# Tuning a nanobody against a chagasin domain protein

The target is the proteinase inhibitor I42 chagasin domain-containing protein from Acidobacteriaceae.

Target sequence (possibly one domain of the protein): MSETQLPDHVDLQVNEEVSIVLPSVGLSGYVWQLQQSGNSGVAEAALRREKIEGAGIGRAAPEKLVIHAAAPGKLTLNLALRRPWEHDSAPLQSHTLEIDVT

Starting nanobody, numbered sequentially along the chain: QVQLVETGGGSVQAGDSLTLSCAASERISDDYVVGWYRQVPGKEREPVAALIWEYGYTNYADSVEGRFTISRDNAKNTMYLRMSSLKPEDTAVYYCAAMDLNEPDWRFDYWGQGTQVTVSS

Modelled complex:
Amino acid sequence: MSETQLPDHVDLQVNEEVSIVLPSVGLSGYVWQLQQSGNSGVAEAALRREKIEGAGIGRAAPEKLVIHAAAPGKLTLNLALRRPWEHDSAPLQSHTLEIDVT
Amino acid sequence: QVQLVETGGGSVQAGDSLTLSCAASERISDDYVVGWYRQVPGKEREPVAALIWEYGYTNYADSVEGRFTISRDNAKNTMYLRMSSLKPEDTAVYYCAAMDLNEPDWRFDYWGQGTQVTVSS
């Protein structure tokens, strides 16, 4: 993680969809974990992980956060960069994103 | 939901090789971590190897690194554990498992029935 900046908030209208490319640290086995708090009916958020077999040997593809606005309101997304098999570790990075749908 | 079935267990001699297979009932999506665990009677299951399905990244327990290789065949929805230079200490029931990265808790929620591996000295 260096030059890529994640927004602190996103303003969306109902039925709008946005994709945000998440920063990659180039470290083996780290992937973003998504947790949300607040009214889940406001937006649907998911991580998408793409295959880049030819781009780099064993390197993780950039992950994308896809957000689909469903209803007016506010929602908080918490993102943590972790290795899935390291259950008790602190995340390498974390970020909080506020979603405001109108 | 993913259902997992292990095959390939058996009895071998120390120094031998053995390959375990784990077939999934449906296509494993880009969002899964798969792994192998093993359990010796009277002890808890311990991790052996893990693989992030989409990226192919692998992780190994120190006790098996350099001897075991986890891999996958996307077309067959199957993962493998190739075990070489087997030792009596590798004797255990081996389980394959899967974790959905989209679940917030990141737990291995899907498990096979287990396959016995016995290594004689």

Every structure and binding outcome here comes from computation rather than experiment.

## 1. Y55L+Y57S

In the nanobody's CDR2 loop, Tyr55 rests against target Val31, Arg49, Ala60 and Ala61, and Tyr57 against target Ser28, Gly29, Arg59 and Ala60. Both hydrogen-bond to the target's backbone. Does Y55L+Y57S compromise binding?

Result: It doesn't; it strengthens predicted binding, and this candidate becomes the parent sequence.

Leu55 only grazes target Val31, and Ser57 just brushes target Gly29 and Trp85. These sparser contacts don't explain the gain, and neither substitution can be credited alone.

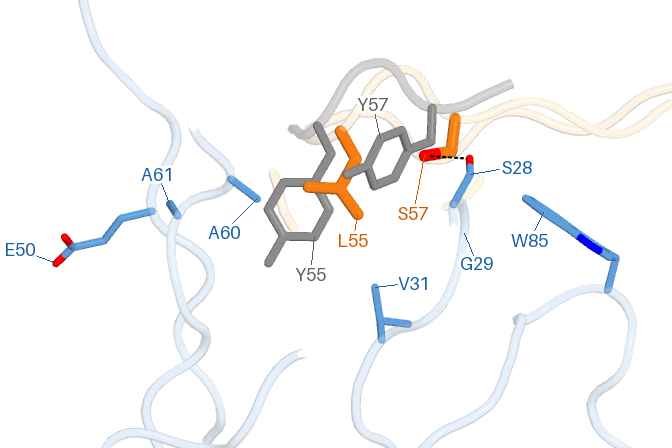
Y55L+Y57S, with old side chains in gray, new ones in orange and target residues, including Gly29, Val31, Ala60 and Trp85, in blue. Dashes in these pictures mark polar contacts in a single prediction; a bond that most other predictions lack is treated as absent in the text.

## 2. L101Y

Leu101, in CDR3, nestles against target Val31, Arg49 and Pro84. Does L101Y leave binding intact?

Result: No, it severely impairs predicted binding.

Tyr101 keeps only target Val31. New salt bridges, from nanobody Asp30 to target Lys51 and nanobody Glu54 to target Arg49, don't compensate. The larger, flat ring probably fits poorly where a branched leucine sits well.

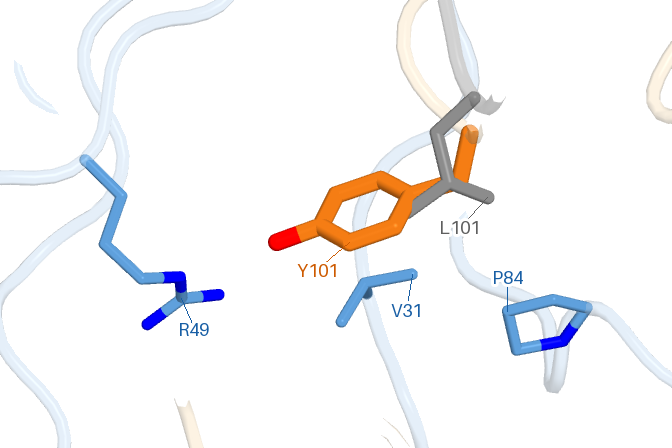
L101Y beside target Val31, Arg49 and Pro84.

## 3. L101R

Arginine puts a positive charge where nanobody Leu101 meets target Val31, Arg49 and Pro84. Is L101R likely to gain or lose affinity?

Result: Likely to lose a great deal, according to the prediction.

The nanobody can no longer be placed reliably on the target. A plausible reason is that the charge suits neither the nonpolar surface nor nearby target Arg49.

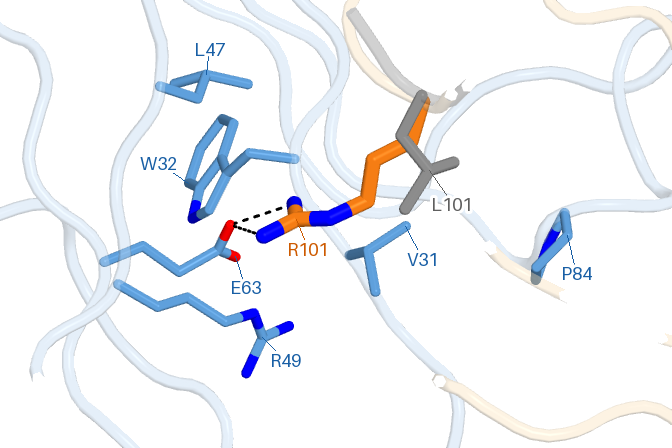
L101R among target Val31, Leu47, Arg49, Glu63 and Pro84.

## 4. I52Y

The nanobody's Ile52, in CDR2, touches target Gly29, Pro84 and Trp85. Which direction does affinity move with I52Y?

Result: Downward, in the model.

Tyr52 hydrogen-bonds to the backbone of target Gly29 and meets target Val31, while nanobody Leu55 reaches target Ala61. But position 52 gives up target Pro84 and Trp85, suggesting that this hydrophobic packing is worth more than the additions.

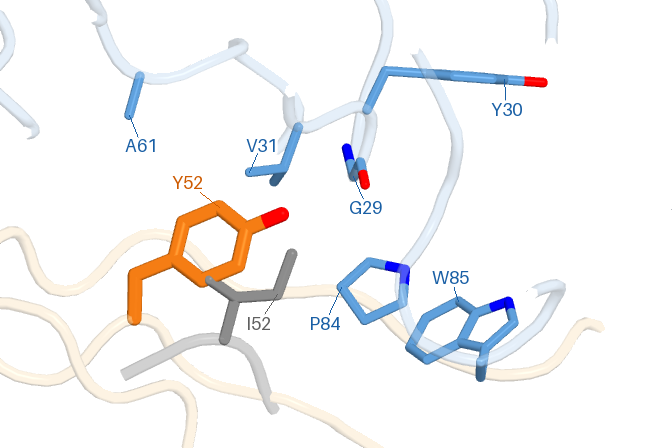
I52Y with target Gly29, Val31, Ala61, Pro84 and Trp85.

## 5. W106Y

Trp106, in CDR3, spreads across target Val31, Trp32, Gln33, Arg82 and Pro84. Claim: the W106Y candidate and the parent sequence bind about equally. True or false?

Result: False; the candidate is predicted to bind worse.

The nanobody docks differently, with Tyr106 retaining only target Val31 and Pro84. A single ring seems too small to span the surface that tryptophan's fused rings cover.

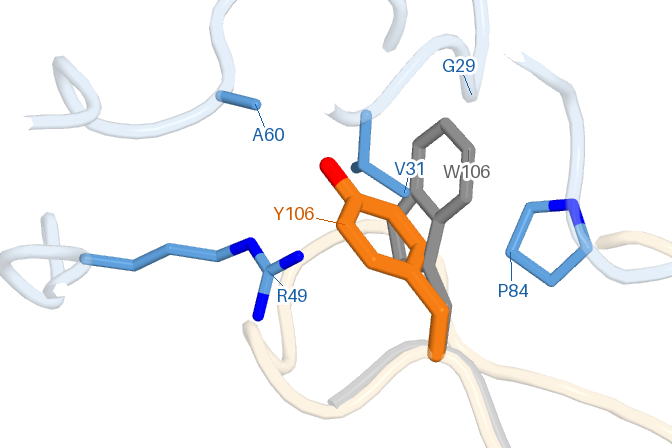
W106Y near target Val31, Arg49 and Pro84, with the parent overlaid on the candidate's pose.

## 6. W106N

Asparagine is small and polar next to nanobody Trp106, which covers the target from Val31 and Gln33 across to Arg82 and Pro84. Does W106N compromise binding?

Result: Yes, predicted binding is badly compromised.

No dependable binding arrangement emerges. Removing the broad aromatic face probably takes away an anchor of the interface.

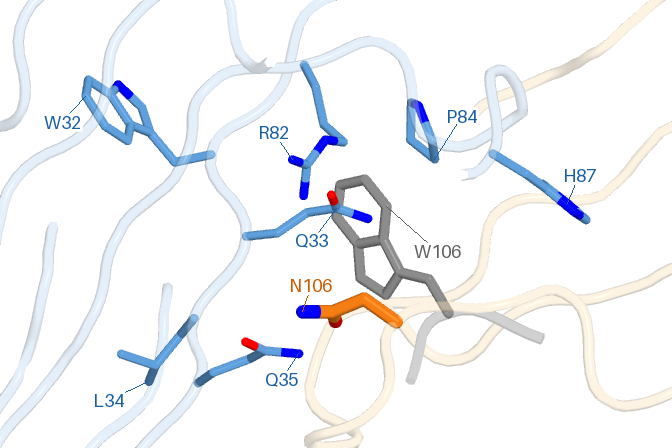
W106N with target Trp32, Gln33, Arg82, Pro84 and His87.

## 7. T58P+W106F

Thr58, in CDR2, only skims target Trp85, while nanobody Trp106 occupies its broad patch around target Trp32. Does T58P+W106F leave binding intact?

Result: No, computed binding falls sharply.

Phe106 keeps most of tryptophan's partners but loses target Trp32, and Pro58's backbone hydrogen-bonds to target Ser28. Nanobody Asp30 and Val33 pick up target Lys51 and Trp85, respectively, while nanobody Ile52 lets go of target Pro84 and Trp85. The smaller ring, the rigid proline or both could be responsible.

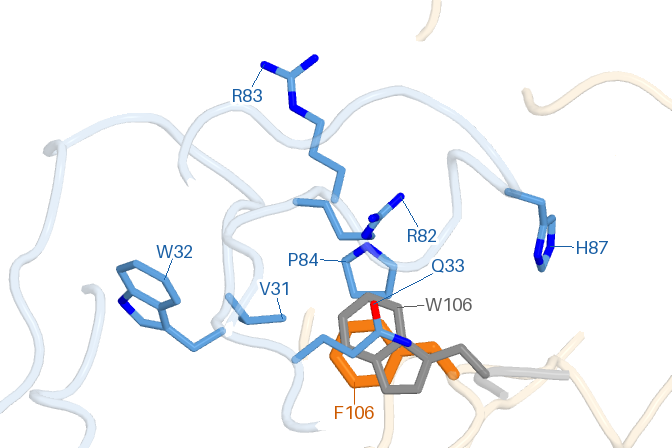
The W106F substitution against target Val31, Trp32, Gln33, Arg82 and Pro84.

## 8. V33E

Val33, in CDR1, leans on target Pro84. Is V33E likely to gain or lose affinity?

Result: Likely to lose it, and by a wide computed margin.

The modelled complex is too uncertain to read contacts from. Proline's nonpolar ring offers a carboxylate no partner, so burying glutamate there is probably costly.

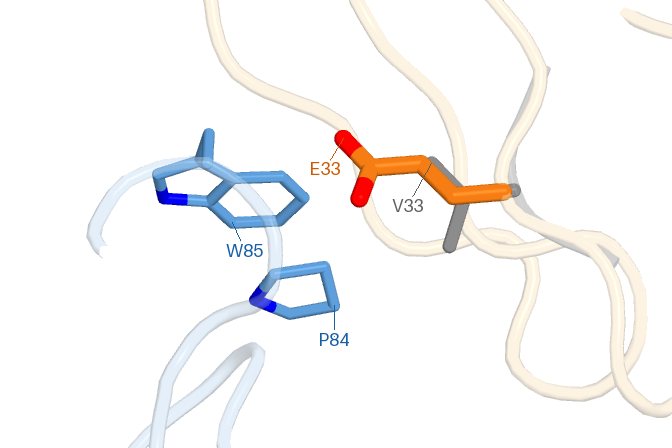
V33E by target Pro84 and Trp85, with the candidate overlaid on the parent's pose.

## 9. P104A

Pro104, in CDR3, hydrogen-bonds through its backbone to target Gln33 and Gln35. Which way does affinity move with P104A?

Result: Nowhere much; predicted affinity stays about level, and the parent sequence keeps proline.

Ala104 makes the same hydrogen bonds. Because they come from the main chain, the proline ring appears dispensable.

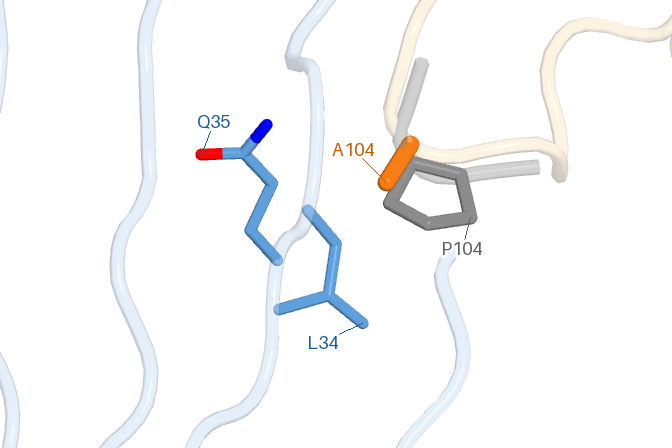
P104A alongside target Leu34 and Gln35.

## 10. L101E

Glutamate brings a negative charge to the spot where nanobody Leu101 touches target Val31, Arg49 and Pro84. Claim: the L101E candidate and the parent sequence bind about equally. True or false?

Result: False; the candidate is expected to bind far worse.

Despite the chance of pairing with target Arg49, no trustworthy pose results. Taken with tyrosine and arginine, this suggests a site that needs a compact, nonpolar side chain.

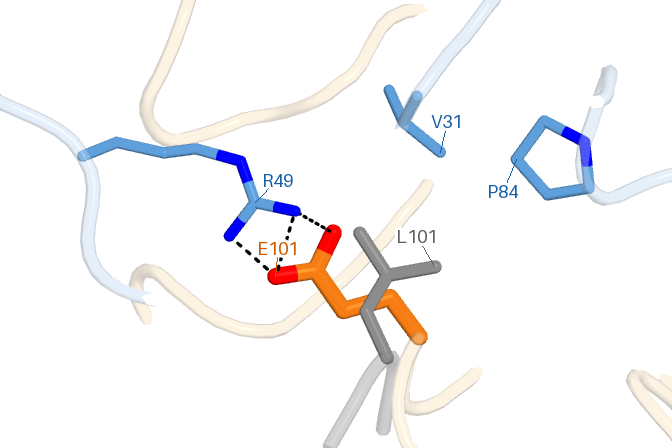
L101E next to target Val31, Arg49 and Pro84.

## 11. W106V

Valine keeps position 106 hydrophobic but is much smaller than the tryptophan lying on target Val31, Trp32, Gln33, Arg82 and Pro84. Does W106V compromise binding?

Result: Yes, modelled binding suffers heavily.

As with asparagine, the nanobody's placement becomes uncertain. Hydrophobicity alone seems insufficient without a wide, flat surface.

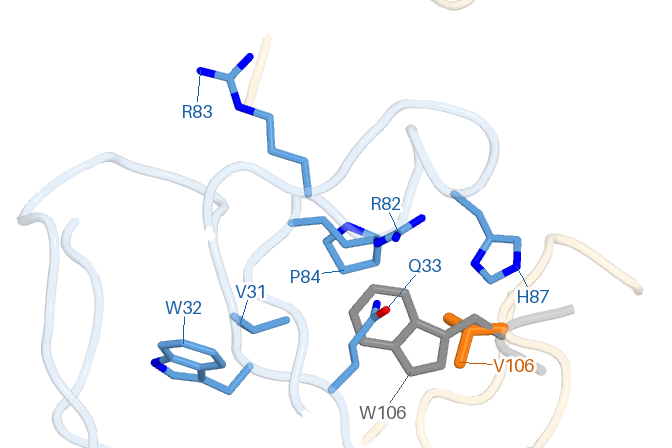
W106V among target Val31, Trp32, Gln33, Arg82 and Pro84.

## 12. N59L

Asn59, in CDR2, sits against target Trp85. Does N59L leave binding intact?

Result: No, it impairs predicted binding.

Leu59 touches target Arg83 as well as Trp85, and the nanobody shifts. Its Thr58 gains a backbone hydrogen bond to target Ser28, but its Ile52 loses target Pro84 and Trp85. The local gain may come at the expense of more useful packing nearby.

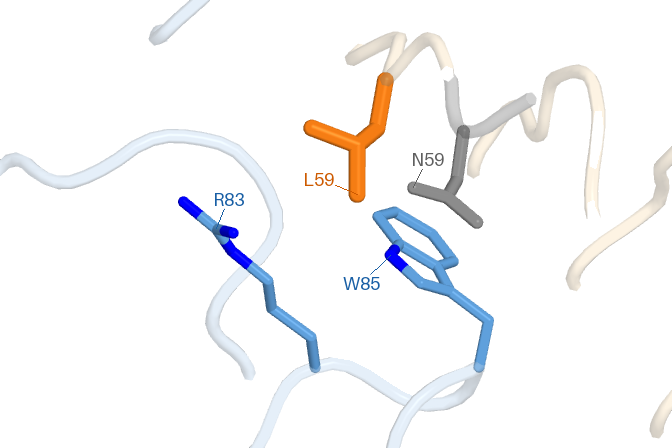
N59L beside target Arg83 and Trp85.

## 13. E54D

Glu54, in CDR2, lies against target Lys51 and hydrogen-bonds to its backbone. Aspartate carries the same charge on a shorter chain. Is E54D likely to gain or lose affinity?

Result: Likely to gain, the prediction says, and E54D joins the parent sequence.

Asp54 hardly reaches target Lys51, while nanobody Ser57 gains a hydrogen bond to the backbone of target Gly29. Glutamate's contacts appear expendable, and shortening it may let the loop settle better.

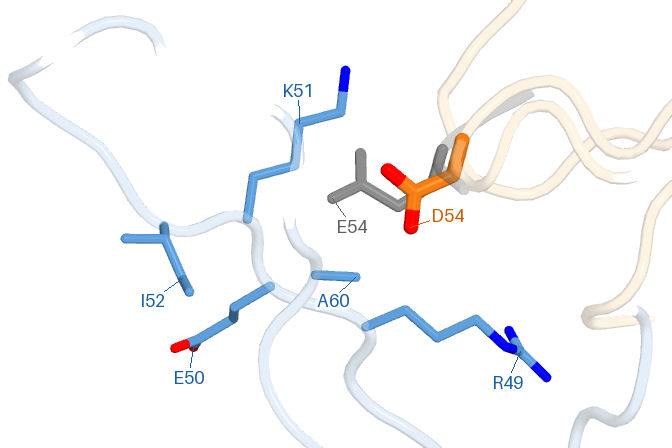
E54D near target Arg49, Glu50, Lys51 and Ile52.

## 14. A50E+T58F

In CDR2, Ala50 presses against target Trp85, which nanobody Thr58 touches only lightly. Which direction does affinity move with A50E+T58F?

Result: Steeply downward, as computed.

Glu50 still meets target Trp85. Phe58 contacts target Ile57 and makes a backbone hydrogen bond to target Ser28. The contacts don't explain the drop. Burying a charge against tryptophan could be costly, but the substitutions aren't tested separately.

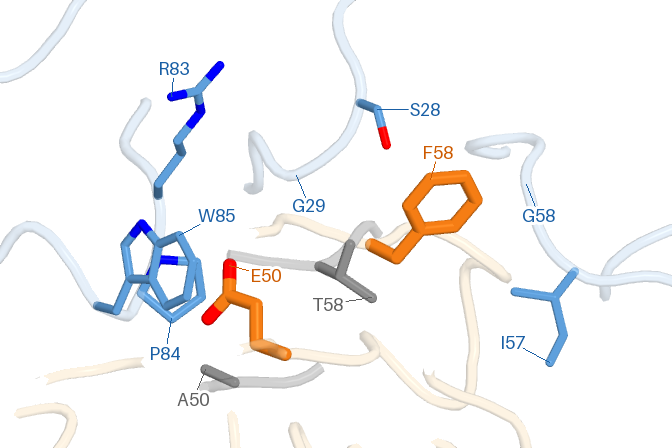
A50E+T58F with target Ser28, Ile57, Arg83 and Trp85.

## 15. D54F

Nanobody Asp54 makes only glancing contact with target Lys51, and phenylalanine swaps its charge for an aromatic ring. Claim: the D54F candidate and the parent sequence bind about equally. True or false?

Result: False; the candidate is predicted to bind better, and D54F is carried forward.

Phe54 tucks among target Val31, Arg49, Glu50, Lys51, Ala61 and Glu63, and its backbone hydrogen-bonds to that of target Ile52. Nanobody Asp30 now meets target Arg49, and nanobody Leu55 meets target Ala60.

Long charged side chains have nonpolar stems, which may help make this patch a good home for a ring. The added packing apparently outweighs a new like-charge approach between nanobody Arg27 and target Lys51.

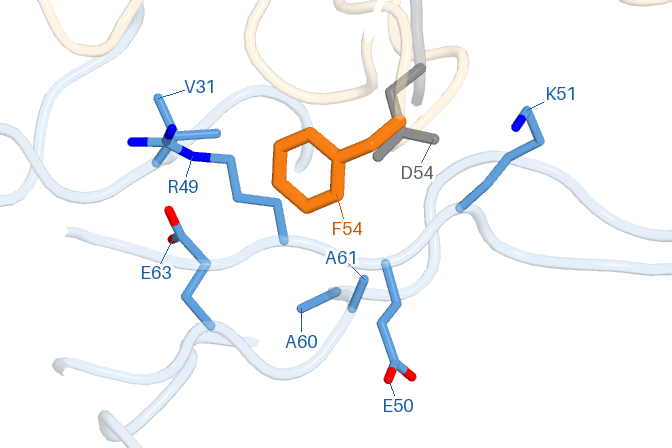
D54F among target Val31, Arg49, Glu50, Lys51, Ala61 and Glu63.

## 16. D31L

Asp31, in CDR1, forms a salt bridge with target Arg49. Does D31L compromise binding?

Result: Yes, predicted binding is greatly weakened.

Leu31 touches target Arg49 but cannot pair with its charge. The contacts that nanobody Arg27, Asp30 and Leu55 acquired with D54F also vanish. Here, packing seems no substitute for the salt bridge.

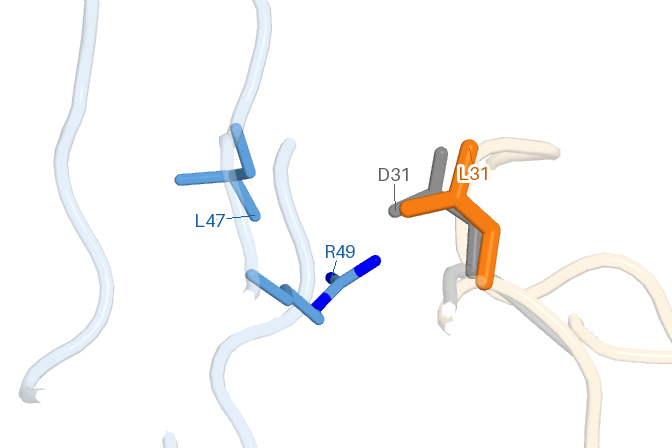
D31L by target Leu47 and Arg49.

## 17. W106Y with Phe54 in place

In the current parent sequence, Trp106 touches target His87 as well as Val31, Trp32, Gln33, Arg82 and Pro84. Does W106Y leave binding intact in this setting?

Result: No, the predicted loss is large.

The pose shifts, and Tyr106 again holds only target Val31 and Pro84. Nanobody Asp30 and Leu55 lose their packing, and nanobody Arg27 moves away from target Lys51. The gains in CDR2 apparently cannot cover for a smaller ring in CDR3.

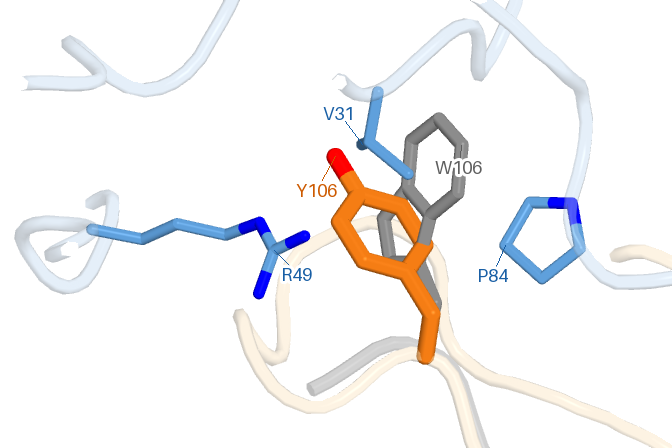
W106Y near target Val31, Arg49 and Pro84, with the parent superimposed on the candidate's pose.

## What this target wants from a binder

The best design is candidate 15, which differs from the start by E54F+Y55L+Y57S. It is predicted to bind far better than the starting nanobody, though confidence in its modelled interface is only moderate.

Final nanobody: QVQLVETGGGSVQAGDSLTLSCAASERISDDYVVGWYRQVPGKEREPVAALIWFLGSTNYADSVEGRFTISRDNAKNTMYLRMSSLKPEDTAVYYCAAMDLNEPDWRFDYWGQGTQVTVSS

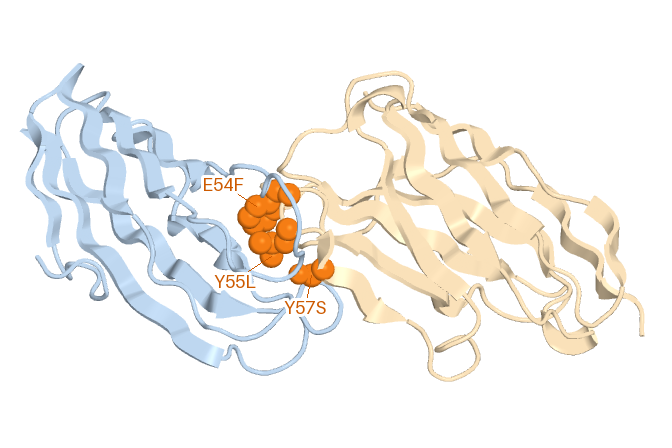
The final complex, with the target in pale blue, the nanobody in pale orange and the side chains that differ from the start as orange spheres.

The predictions favor close nonpolar packing around target Val31, Pro84 and Trp85. On the nanobody, that means a broad tryptophan at 106 and a compact leucine at 101, supported by the branched hydrophobic side chains of Val33 and Ile52.

Around target Arg49, they favor aspartate at nanobody position 31 for the salt bridge and phenylalanine at 54 for packing. Leucine at 55 and serine at 57 do better, as a pair, than the starting tyrosines. Position 104 seems to contribute mainly through its backbone and accepts proline or alanine.

They disfavor a smaller side chain at 106, either charge or tyrosine at 101, glutamate at 33 and leucine at 31. They also disfavor tyrosine at 52 and leucine at 59, both of which add contacts while pulling nanobody position 52 off target Pro84 and Trp85.